# A minibinder interface with *Nonomuraea* peptidyl-tRNA hydrolase

The target is peptidyl-tRNA hydrolase from *Nonomuraea*. Its binding site comprises an exposed β-strand and the neighboring helices and loops. All structures and binding effects described here are computed predictions, not measurements.

Target sequence: MNDTELMVLPLVVRIERAAPPERTDALEAAAMAVLSLLDDPAEWAGEVHAWESTGRIRKVVRRARGAEWRRAVALPGRTVEHRTAEVRVHPPVPLDDWPRDLARLQVSGTELTDTSPLAGEDGSPVLWANPDLAMSAGKAMAQAGHAAQLAWWASGPAERDTW

Starting binder, 92 residues: SKFKSKNVKVKISNEDGVVLEVTIKAKSLEELLSKLLKILKKNKKKLKKGKKGAYIVELEPEDDGGKKEKYKVVVAYDDDGNIIFMVVIPRN

Predicted structure:
Amino acid sequence: MNDTELMVLPLVVRIERAAPPERTDALEAAAMAVLSLLDDPAEWAGEVHAWESTGRIRKVVRRARGAEWRRAVALPGRTVEHRTAEVRVHPPVPLDDWPRDLARLQVSGTELTDTSPLAGEDGSPVLWANPDLAMSAGKAMAQAGHAAQLAWWASGPAERDTW
Amino acid sequence: SKFKSKNVKVKISNEDGVVLEVTIKAKSLEELLSKLLKILKKNKKKLKKGKKGAYIVELEPEDDGGKKEKYKVVVAYDDDGNIIFMVVIPRN
């Protein structure tokens, strides 16, 4: 039946007021965080497989700063540090049964911008956002993770090694 | 990117096979992806016959048969059918 639509993947982005991340770095870190869990689910393989079996493979982005971030890091999960951004991916959970320290975090609607010229790296996969869509940083991070996952599934093992 | 002004053969496929083939002239990867986006949007009804949340696009520049700058583009869309991201993967 449809218990599979009850699972979500929590992503927490660190946004300190004094040093918010660049928007592009946050999007790329979110993609890397999702892929890190797909590549090596660690002790969470059961939760990952249940979540992957959902029709939506839903990802939910929350922001954290200061003590909120420290509490998120104390929970099971994996942090990706990418340039100016830190994003933590946590094991998938039922939509209505989040750890309290994640459930209390703010919805990621904070605007992030890019303050430096963006430079692509030759030979690496590139995320290209549809410029016709306006997305909040949180929504864009979730969608970047989604696109990366689809590309991961569309790739063979040898191709994935170049990621 | 190493783009010059190029004609690029574009083959769009899903799990059912090739859905569309076109040639796009572009001076850069950014221009190519922008034109590809417009083509995908104009053909949205034809492309929605696929069942997956992504399309595979093969890009093959034509300008000097020795260079192998092939790309695979995974086009991701949301539940409403909007294209959200393209993941451009270089291939050899």

Strand 5 of the binder pairs with the target backbone at Val126, Trp128 and Asn130. Binder helix 1 covers target Trp128, while strand 4 lies against the target helix bearing Ala147, Leu150 and Ala151. Each design derives from, and is compared with, the current lead, initially the starting binder. All mutations are in the binder.

## The paired strand and its surroundings

Design 1, with valine 74 to threonine, tyrosine 77 to phenylalanine, aspartate 79 to glutamate and isoleucine 89 to valine, is a weaker predicted binder than the current lead. Thr74 still rests on target Leu150 and Ala151, Phe77 grazes target His146, and Glu79 keeps the salt bridge to target Arg56. Val89 retains target Trp163 and adds Pro125. These contacts do not explain the decline, although threonine's hydroxyl may suit its nonpolar neighbors poorly.

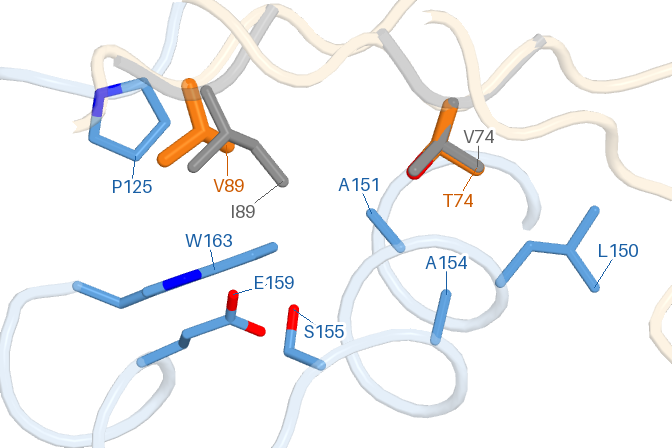
Valine 74 to threonine and isoleucine 89 to valine (old side chains gray, new orange), with target Pro125, Leu150, Ala151 and Trp163 (blue). Dashes in these pictures mark polar contacts in a single prediction; the text counts only contacts that most of the models share.

For design 2, asparagine 82 to glutamate with methionine 86 to phenylalanine, the computed effect on binding is favorable. Loop residue 82 loses most of its contact with target Leu133. In strand 5, Phe86 preserves methionine's backbone pairing and packing with target Trp128. An aromatic ring plausibly fits the indole better, though the two mutations are not separated here. This design becomes the current lead.

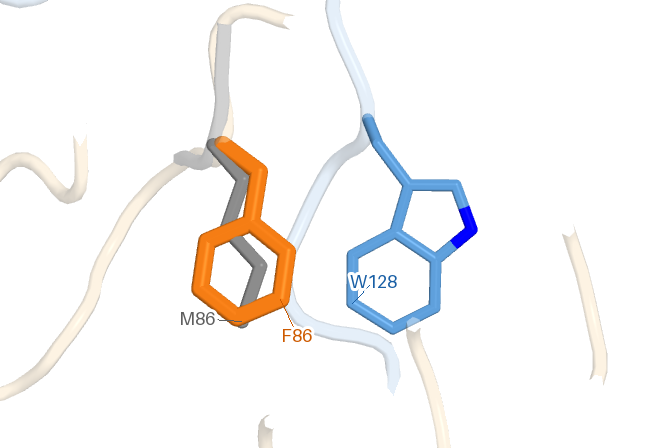
Methionine 86 to phenylalanine, beside target Trp128.

With serine 34 to glutamate, isoleucine 84 to valine, proline 90 to lysine and arginine 91 to leucine, design 3 is predicted to bind more tightly. Glu34 in helix 1 lies against target Trp128, which serine scarcely reaches. Val84 keeps its contacts with target Asn130 and Gln143 and adds Leu133 and Met135. Lys90 exchanges proline's contact with target Gly123 for a backbone hydrogen bond to Ser124. Leu91 brushes target Glu159, whereas the lead's arginine has no steady partner. Any of these could contribute, and all four carry forward in the new lead.

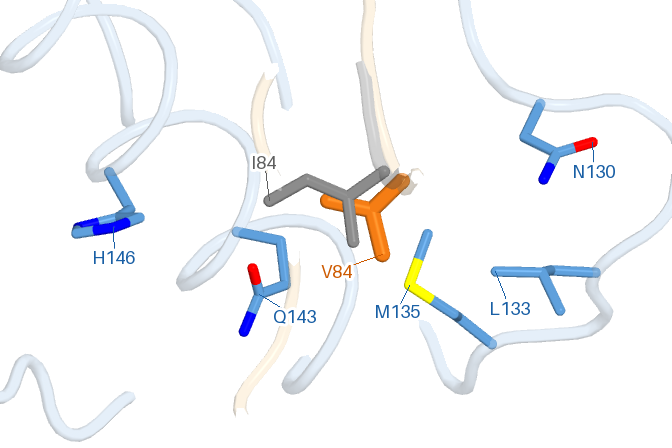
Isoleucine 84 to valine, with target Asn130, Leu133, Met135 and Gln143.

When glutamate 82 to tyrosine and phenylalanine 85 to valine are present, in design 4, the binder's hold is expected to loosen greatly. Phe85 fills a largely nonpolar target pocket formed by Leu27, Leu127, Trp128, Ala129, Met135, Gln143, Ala144 and Ala147. Of these, valine reaches only Leu127, Gln143 and Ala144, probably leaving a cavity. Binder Glu30 also leaves target Trp128, and closer packing of Tyr82 on target Leu133 does not compensate.

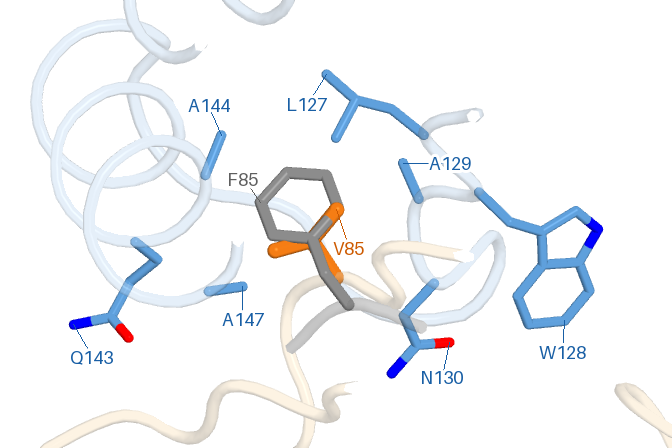
Phenylalanine 85 to valine, with target Leu127, Gln143, Ala144 and Ala147.

Carrying valine 74 to isoleucine and phenylalanine 85 to methionine, the modelled complex of design 5 appears about as stable as that of the current lead. Ile74 keeps target Leu150 and Ala151, Met85 reaches target Ala129, Gln143, Ala144 and Ala147, and binder Lys52 gains target Trp153. Flexible methionine may fill the pocket adequately, or the other changes may offset a loss. Design 3 remains the lead.

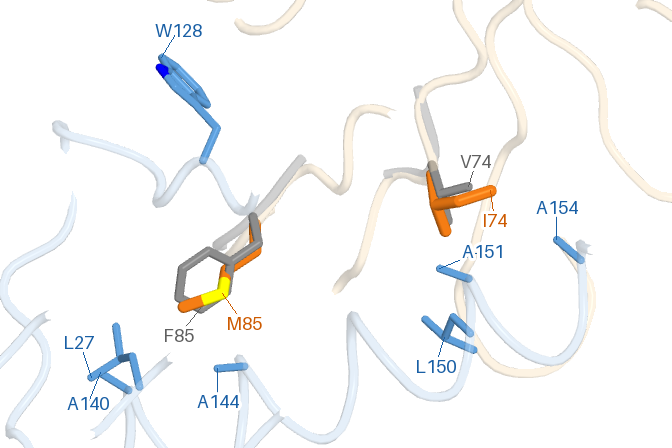
Phenylalanine 85 to methionine and valine 74 to isoleucine, with target Leu27, Ala144, Leu150 and Ala151.

## Helix 1 and the strands beside it

Design 6, with glutamate 30 to lysine and lysine 90 to glycine, is a weaker binder in the prediction. Glu30 hydrogen-bonds to and packs against target Trp128, whereas Lys30, whose side chain cannot accept a hydrogen bond, finds no stable partner. Gly90 keeps the backbone bond to target Ser124 but may make the strand more flexible.

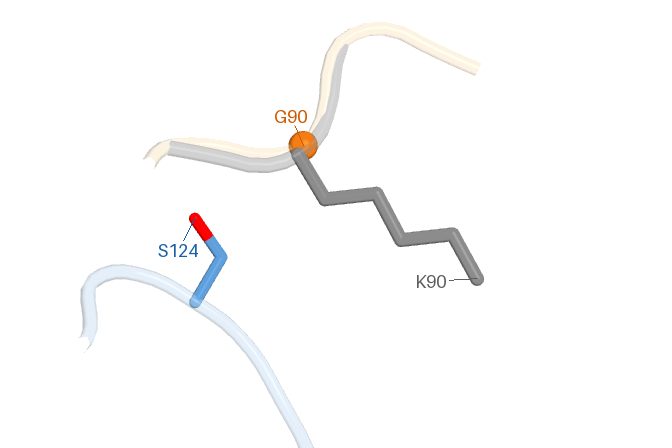
Lysine 90 to glycine, beside target Ser124.

For design 7, combining leucine 33 to methionine, valine 74 to asparagine, phenylalanine 85 to leucine and isoleucine 89 to histidine, the predicted effect is strongly unfavorable. The binder cannot be placed reliably, so its new contacts are unknown. The original residues cover target Trp128, Leu150, the pocket and Trp163, respectively. Disturbing all these patches, two with more polar side chains, probably sacrifices too much packing.

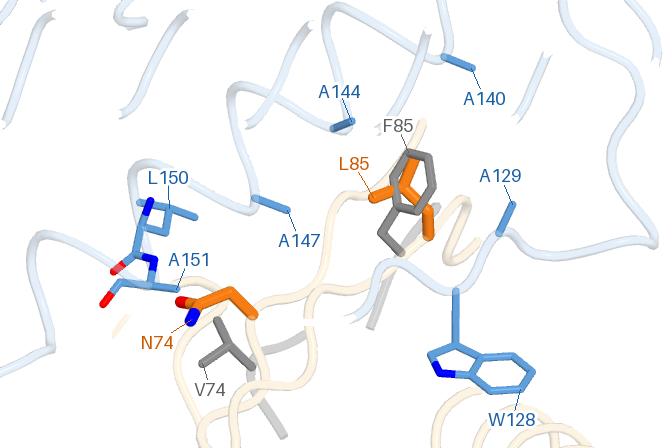
Phenylalanine 85 to leucine and valine 74 to asparagine, with target Ala144, Ala147, Leu150 and Ala151.

With lysine 41 to tyrosine and phenylalanine 86 to lysine, design 8 is computed to bind far more loosely. Again, no dependable bound arrangement emerges. Tyrosine cannot reproduce the salt bridge from Lys41 to target Asp132, and Lys86 puts a charge where a ring covers target Trp128. Either could be responsible.

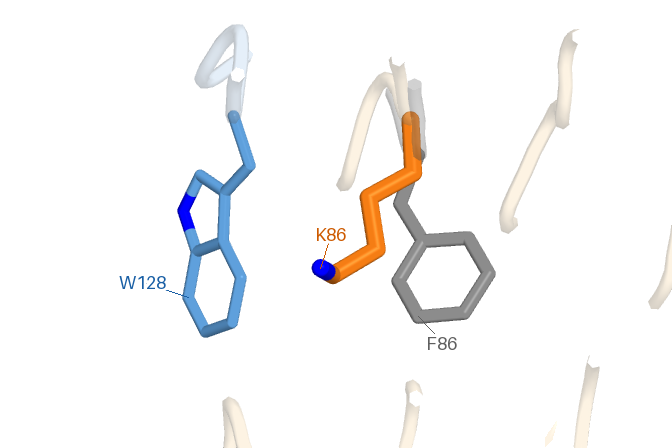
Phenylalanine 86 to lysine, beside target Trp128.

Given lysine 72 to arginine, isoleucine 83 to leucine, phenylalanine 85 to tyrosine and phenylalanine 86 to leucine, the hold of design 9 is expected to loosen. Arg72 in strand 4 keeps the salt bridge to target Glu159 but loses the hydrogen bond to the Ala154 backbone. Leu83 and Leu86 preserve backbone bonds to target Asn130 and Trp128. Tyr85 bonds to the backbone of target Ala140 but loses Leu27, and binder Glu30 loses its bond to target Trp128. The new bond may not repay the cost of burying a hydroxyl.

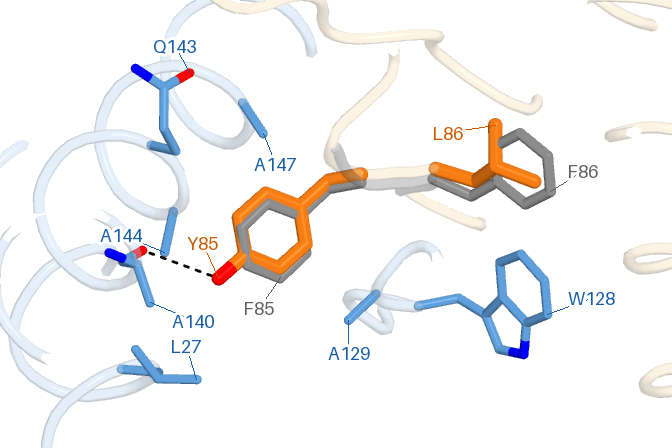
Phenylalanine 85 to tyrosine and phenylalanine 86 to leucine, with target Leu27, Trp128 and Ala140.

Carrying glutamate 34 to methionine, leucine 37 to threonine, lysine 41 to glutamine and leucine 91 to arginine, design 10 forms a less stable modelled complex. The three helix positions lose their hold on target Trp128, Asn130 and Asp132, and the binder's Glu30 hydrogen bond disappears. Arg91, like leucine, only skims target Glu159. Weaker helix contact probably outweighs new packing by binder Lys52 and Glu82 on target Trp153 and Leu133.

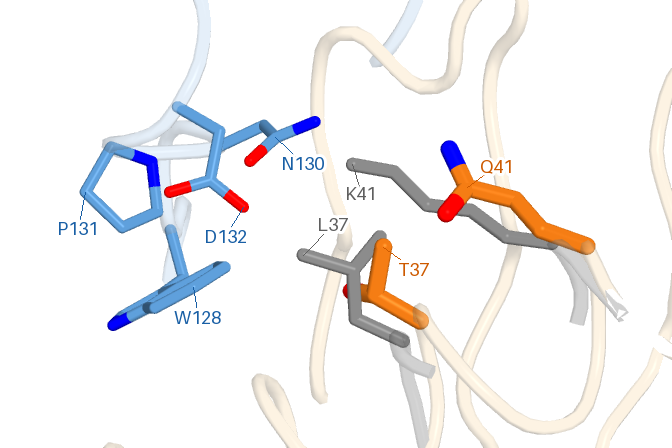
Leucine 37 to threonine and lysine 41 to glutamine, with target Trp128, Asn130 and Asp132.

Incorporating leucine 33 to alanine and aspartate 78 to glutamate, in design 11, sharply reduces predicted affinity. Ala33 still touches target Trp128, but binder Glu30 loses its hydrogen bond to that residue, and Glu34 and Leu37 their packing against it. Loop residue 78 remains marginal to target Lys139 and Gln143, while binder Glu82 and Val87 gain target Leu133 and Pro125. Leucine's bulk may position the whole helix face over the indole.

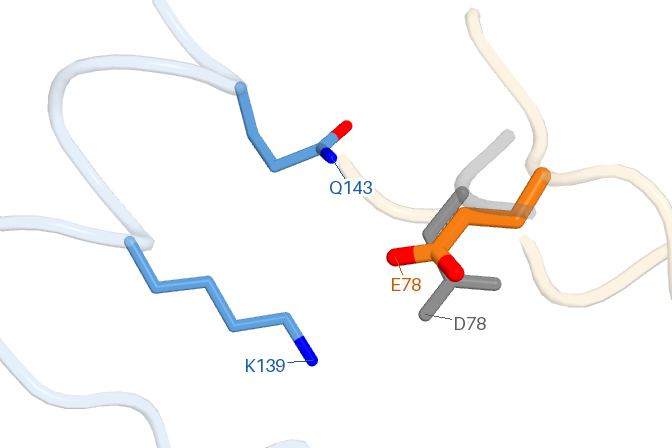
Aspartate 78 to glutamate, with target Lys139 and Gln143.

## Strand 5 and the binder loops

Design 12, with phenylalanine 85 to tryptophan and lysine 90 to valine, is a much weaker predicted binder. Trp85 retains the pocket contacts except target Met135, and Val90 keeps the backbone bond to target Ser124. Binder Lys52 gains target Trp153, while binder Glu30 loses its hydrogen bond. These modest changes do not fully explain the large decline; the bigger ring may strain the fit.

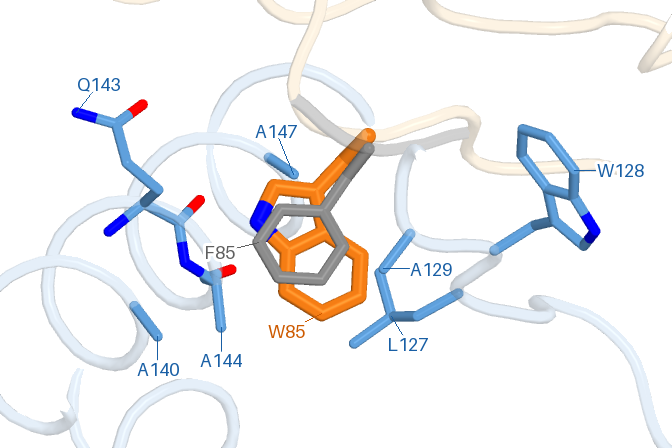
Phenylalanine 85 to tryptophan, with target Leu127, Ala129, Gln143 and Ala147.

For design 13, lysine 52 to leucine with aspartate 78 to asparagine, the computed effect is essentially neutral. Leu52 settles against target Trp153, whereas lysine only grazes target Leu150. Asn78 stays near target Gln143 but loses a faint contact with Lys139, and binder Glu82 gains target Leu133. These peripheral changes appear minor or mutually cancelling, and neither mutation is retained.

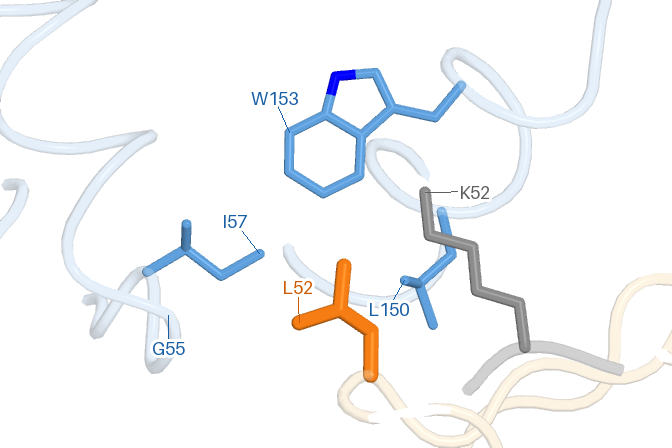
Lysine 52 to leucine, with the old binder superposed on the new pose, near target Leu150 and Trp153.

With phenylalanine 86 to methionine and lysine 90 to proline, design 14 is predicted to bind more loosely. Both mutations restore starting residues. Met86 still pairs with and rests on target Trp128, but binder Glu30 leaves it. Pro90, which has no amide hydrogen, touches target Gly123 and Ser124 without the backbone bond. New contacts from binder Lys52 to target Leu150 and Trp153 do not compensate. The result agrees with designs 2 and 3 without isolating either position.

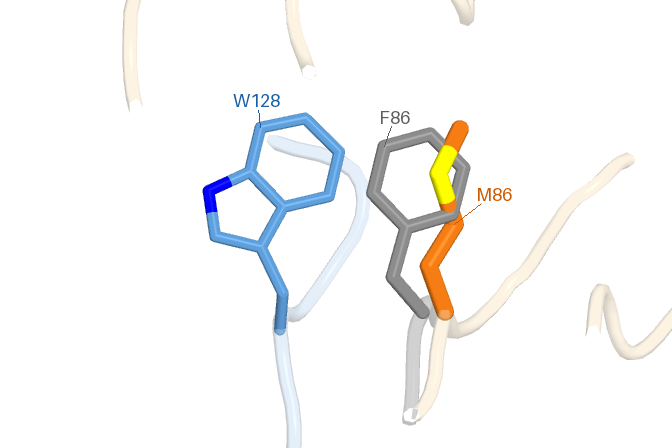
Phenylalanine 86 to methionine, beside target Trp128.

When glutamate 30 to glycine, leucine 33 to isoleucine, valine 84 to histidine and leucine 91 to asparagine are present, in design 15, the predicted hold loosens greatly. Ile33 stays on target Trp128, but Gly30 hardly reaches it, and binder Glu34 and Leu37 disengage from it. His84 keeps valine's contacts and adds target Lys139, while binder Phe85 trades target Ala147 for Ala140. Residue 91 remains marginal to target Glu159. Uncovering the indole is a likely cause, perhaps alongside the shift in the pocket.

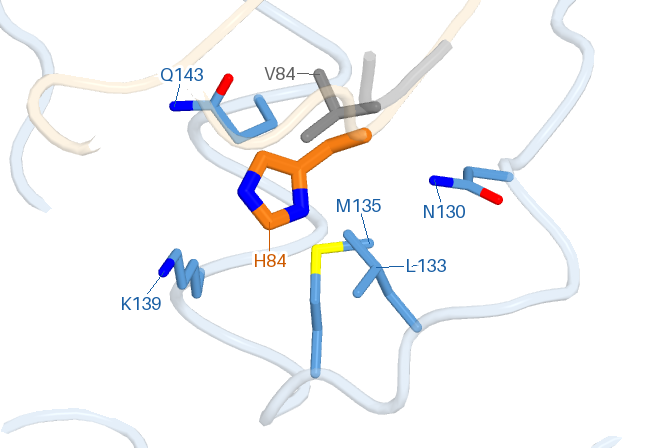
Valine 84 to histidine, with target Leu133, Met135, Lys139 and Gln143.

Carrying tyrosine 55 to isoleucine and glutamate 60 to aspartate, the modelled complex of design 16 appears more stable. Neither position, in a loop and strand 3 respectively, contacts the target steadily before or after. However, binder Lys52 gains hydrogen bonds to the backbone of target Glu52 and Thr54, suggesting an indirect effect on loop placement. This design becomes the current lead.

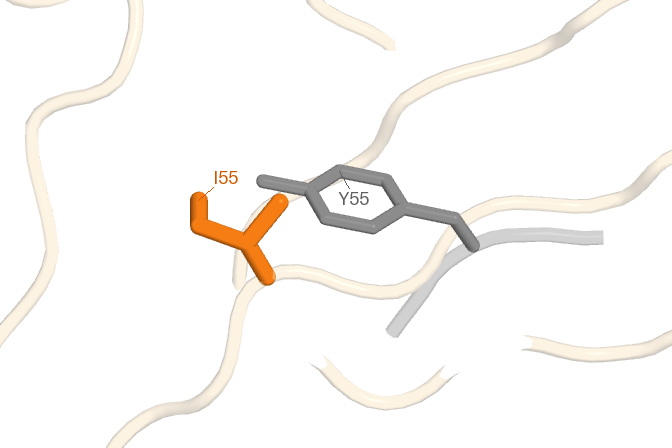
Tyrosine 55 to isoleucine, with the old binder superposed on the new pose and no target residue near enough to draw.

Incorporating glycine 53 to leucine and valine 87 to tyrosine, in design 17, greatly reduces expected affinity. Leu53 loses glycine's faint contact with target Leu150. Tyr87 keeps target Ala151 but exchanges Ala147 for Pro125, Leu127 and Ala148. Despite added packing on target Leu133 and Ala140, binder Glu30 leaves target Trp128, and binder Lys52 loses its bond to target Glu52. Tyrosine may wedge the surfaces apart, or losing glycine may distort the loop.

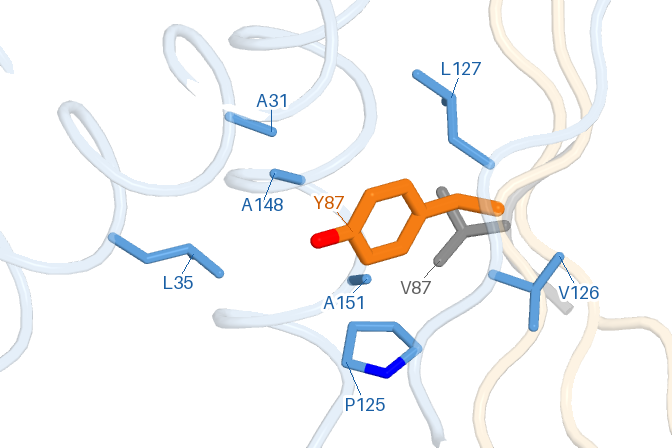
Valine 87 to tyrosine, with target Pro125, Leu127, Ala148 and Ala151.

## The complete interface

Design 16 is the best overall and is predicted to bind far better than the starting binder, with a confidently modelled interface. It combines Glu82 and Phe86 from design 2 and Glu34, Val84, Lys90 and Leu91 from design 3 with its own Ile55 and Asp60.

Final binder: SKFKSKNVKVKISNEDGVVLEVTIKAKSLEELLEKLLKILKKNKKKLKKGKKGAIIVELDPEDDGGKKEKYKVVVAYDDDGEIVFFVVIKLN

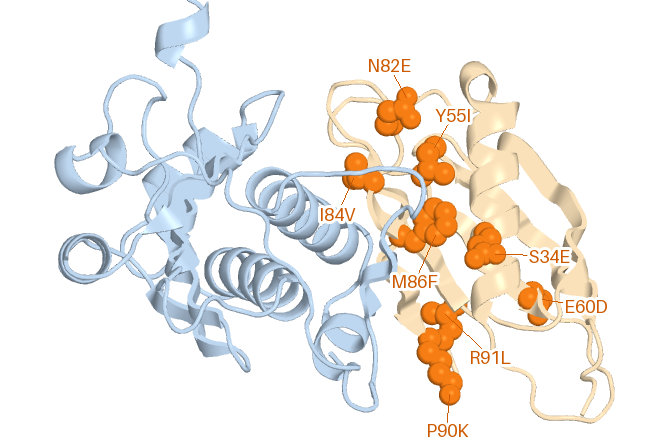
The final complex, with the target pale blue, the binder pale orange and side chains that differ from the start as orange spheres.

The predictions favor a binder strand that pairs with target Val126, Trp128 and Asn130 and continues to a backbone bond with Ser124. Along it, they favor valine at 84 and 87, phenylalanine at 86, lysine at 90 and a pocket-filling phenylalanine at 85, where methionine may also serve. They also favor enclosing target Trp128 with the binder's hydrogen-bond acceptor Glu30, nonpolar Leu33 and Leu37, and long Glu34. Around this core, the best model keeps a nonpolar residue at 74, a Lys52 loop that reaches the target backbone, and salt bridges from binder Lys41, Lys72, Asp78 and Asp79 to target Asp132, Glu159, Lys139 and Arg56, respectively.

The predictions disfavor designs with shortened side chains on the helix face, valine, leucine, tyrosine or tryptophan at 85, polarity at 74, charge at 86 or bulk at 87. Because every design changes several residues, each positional preference remains an inference.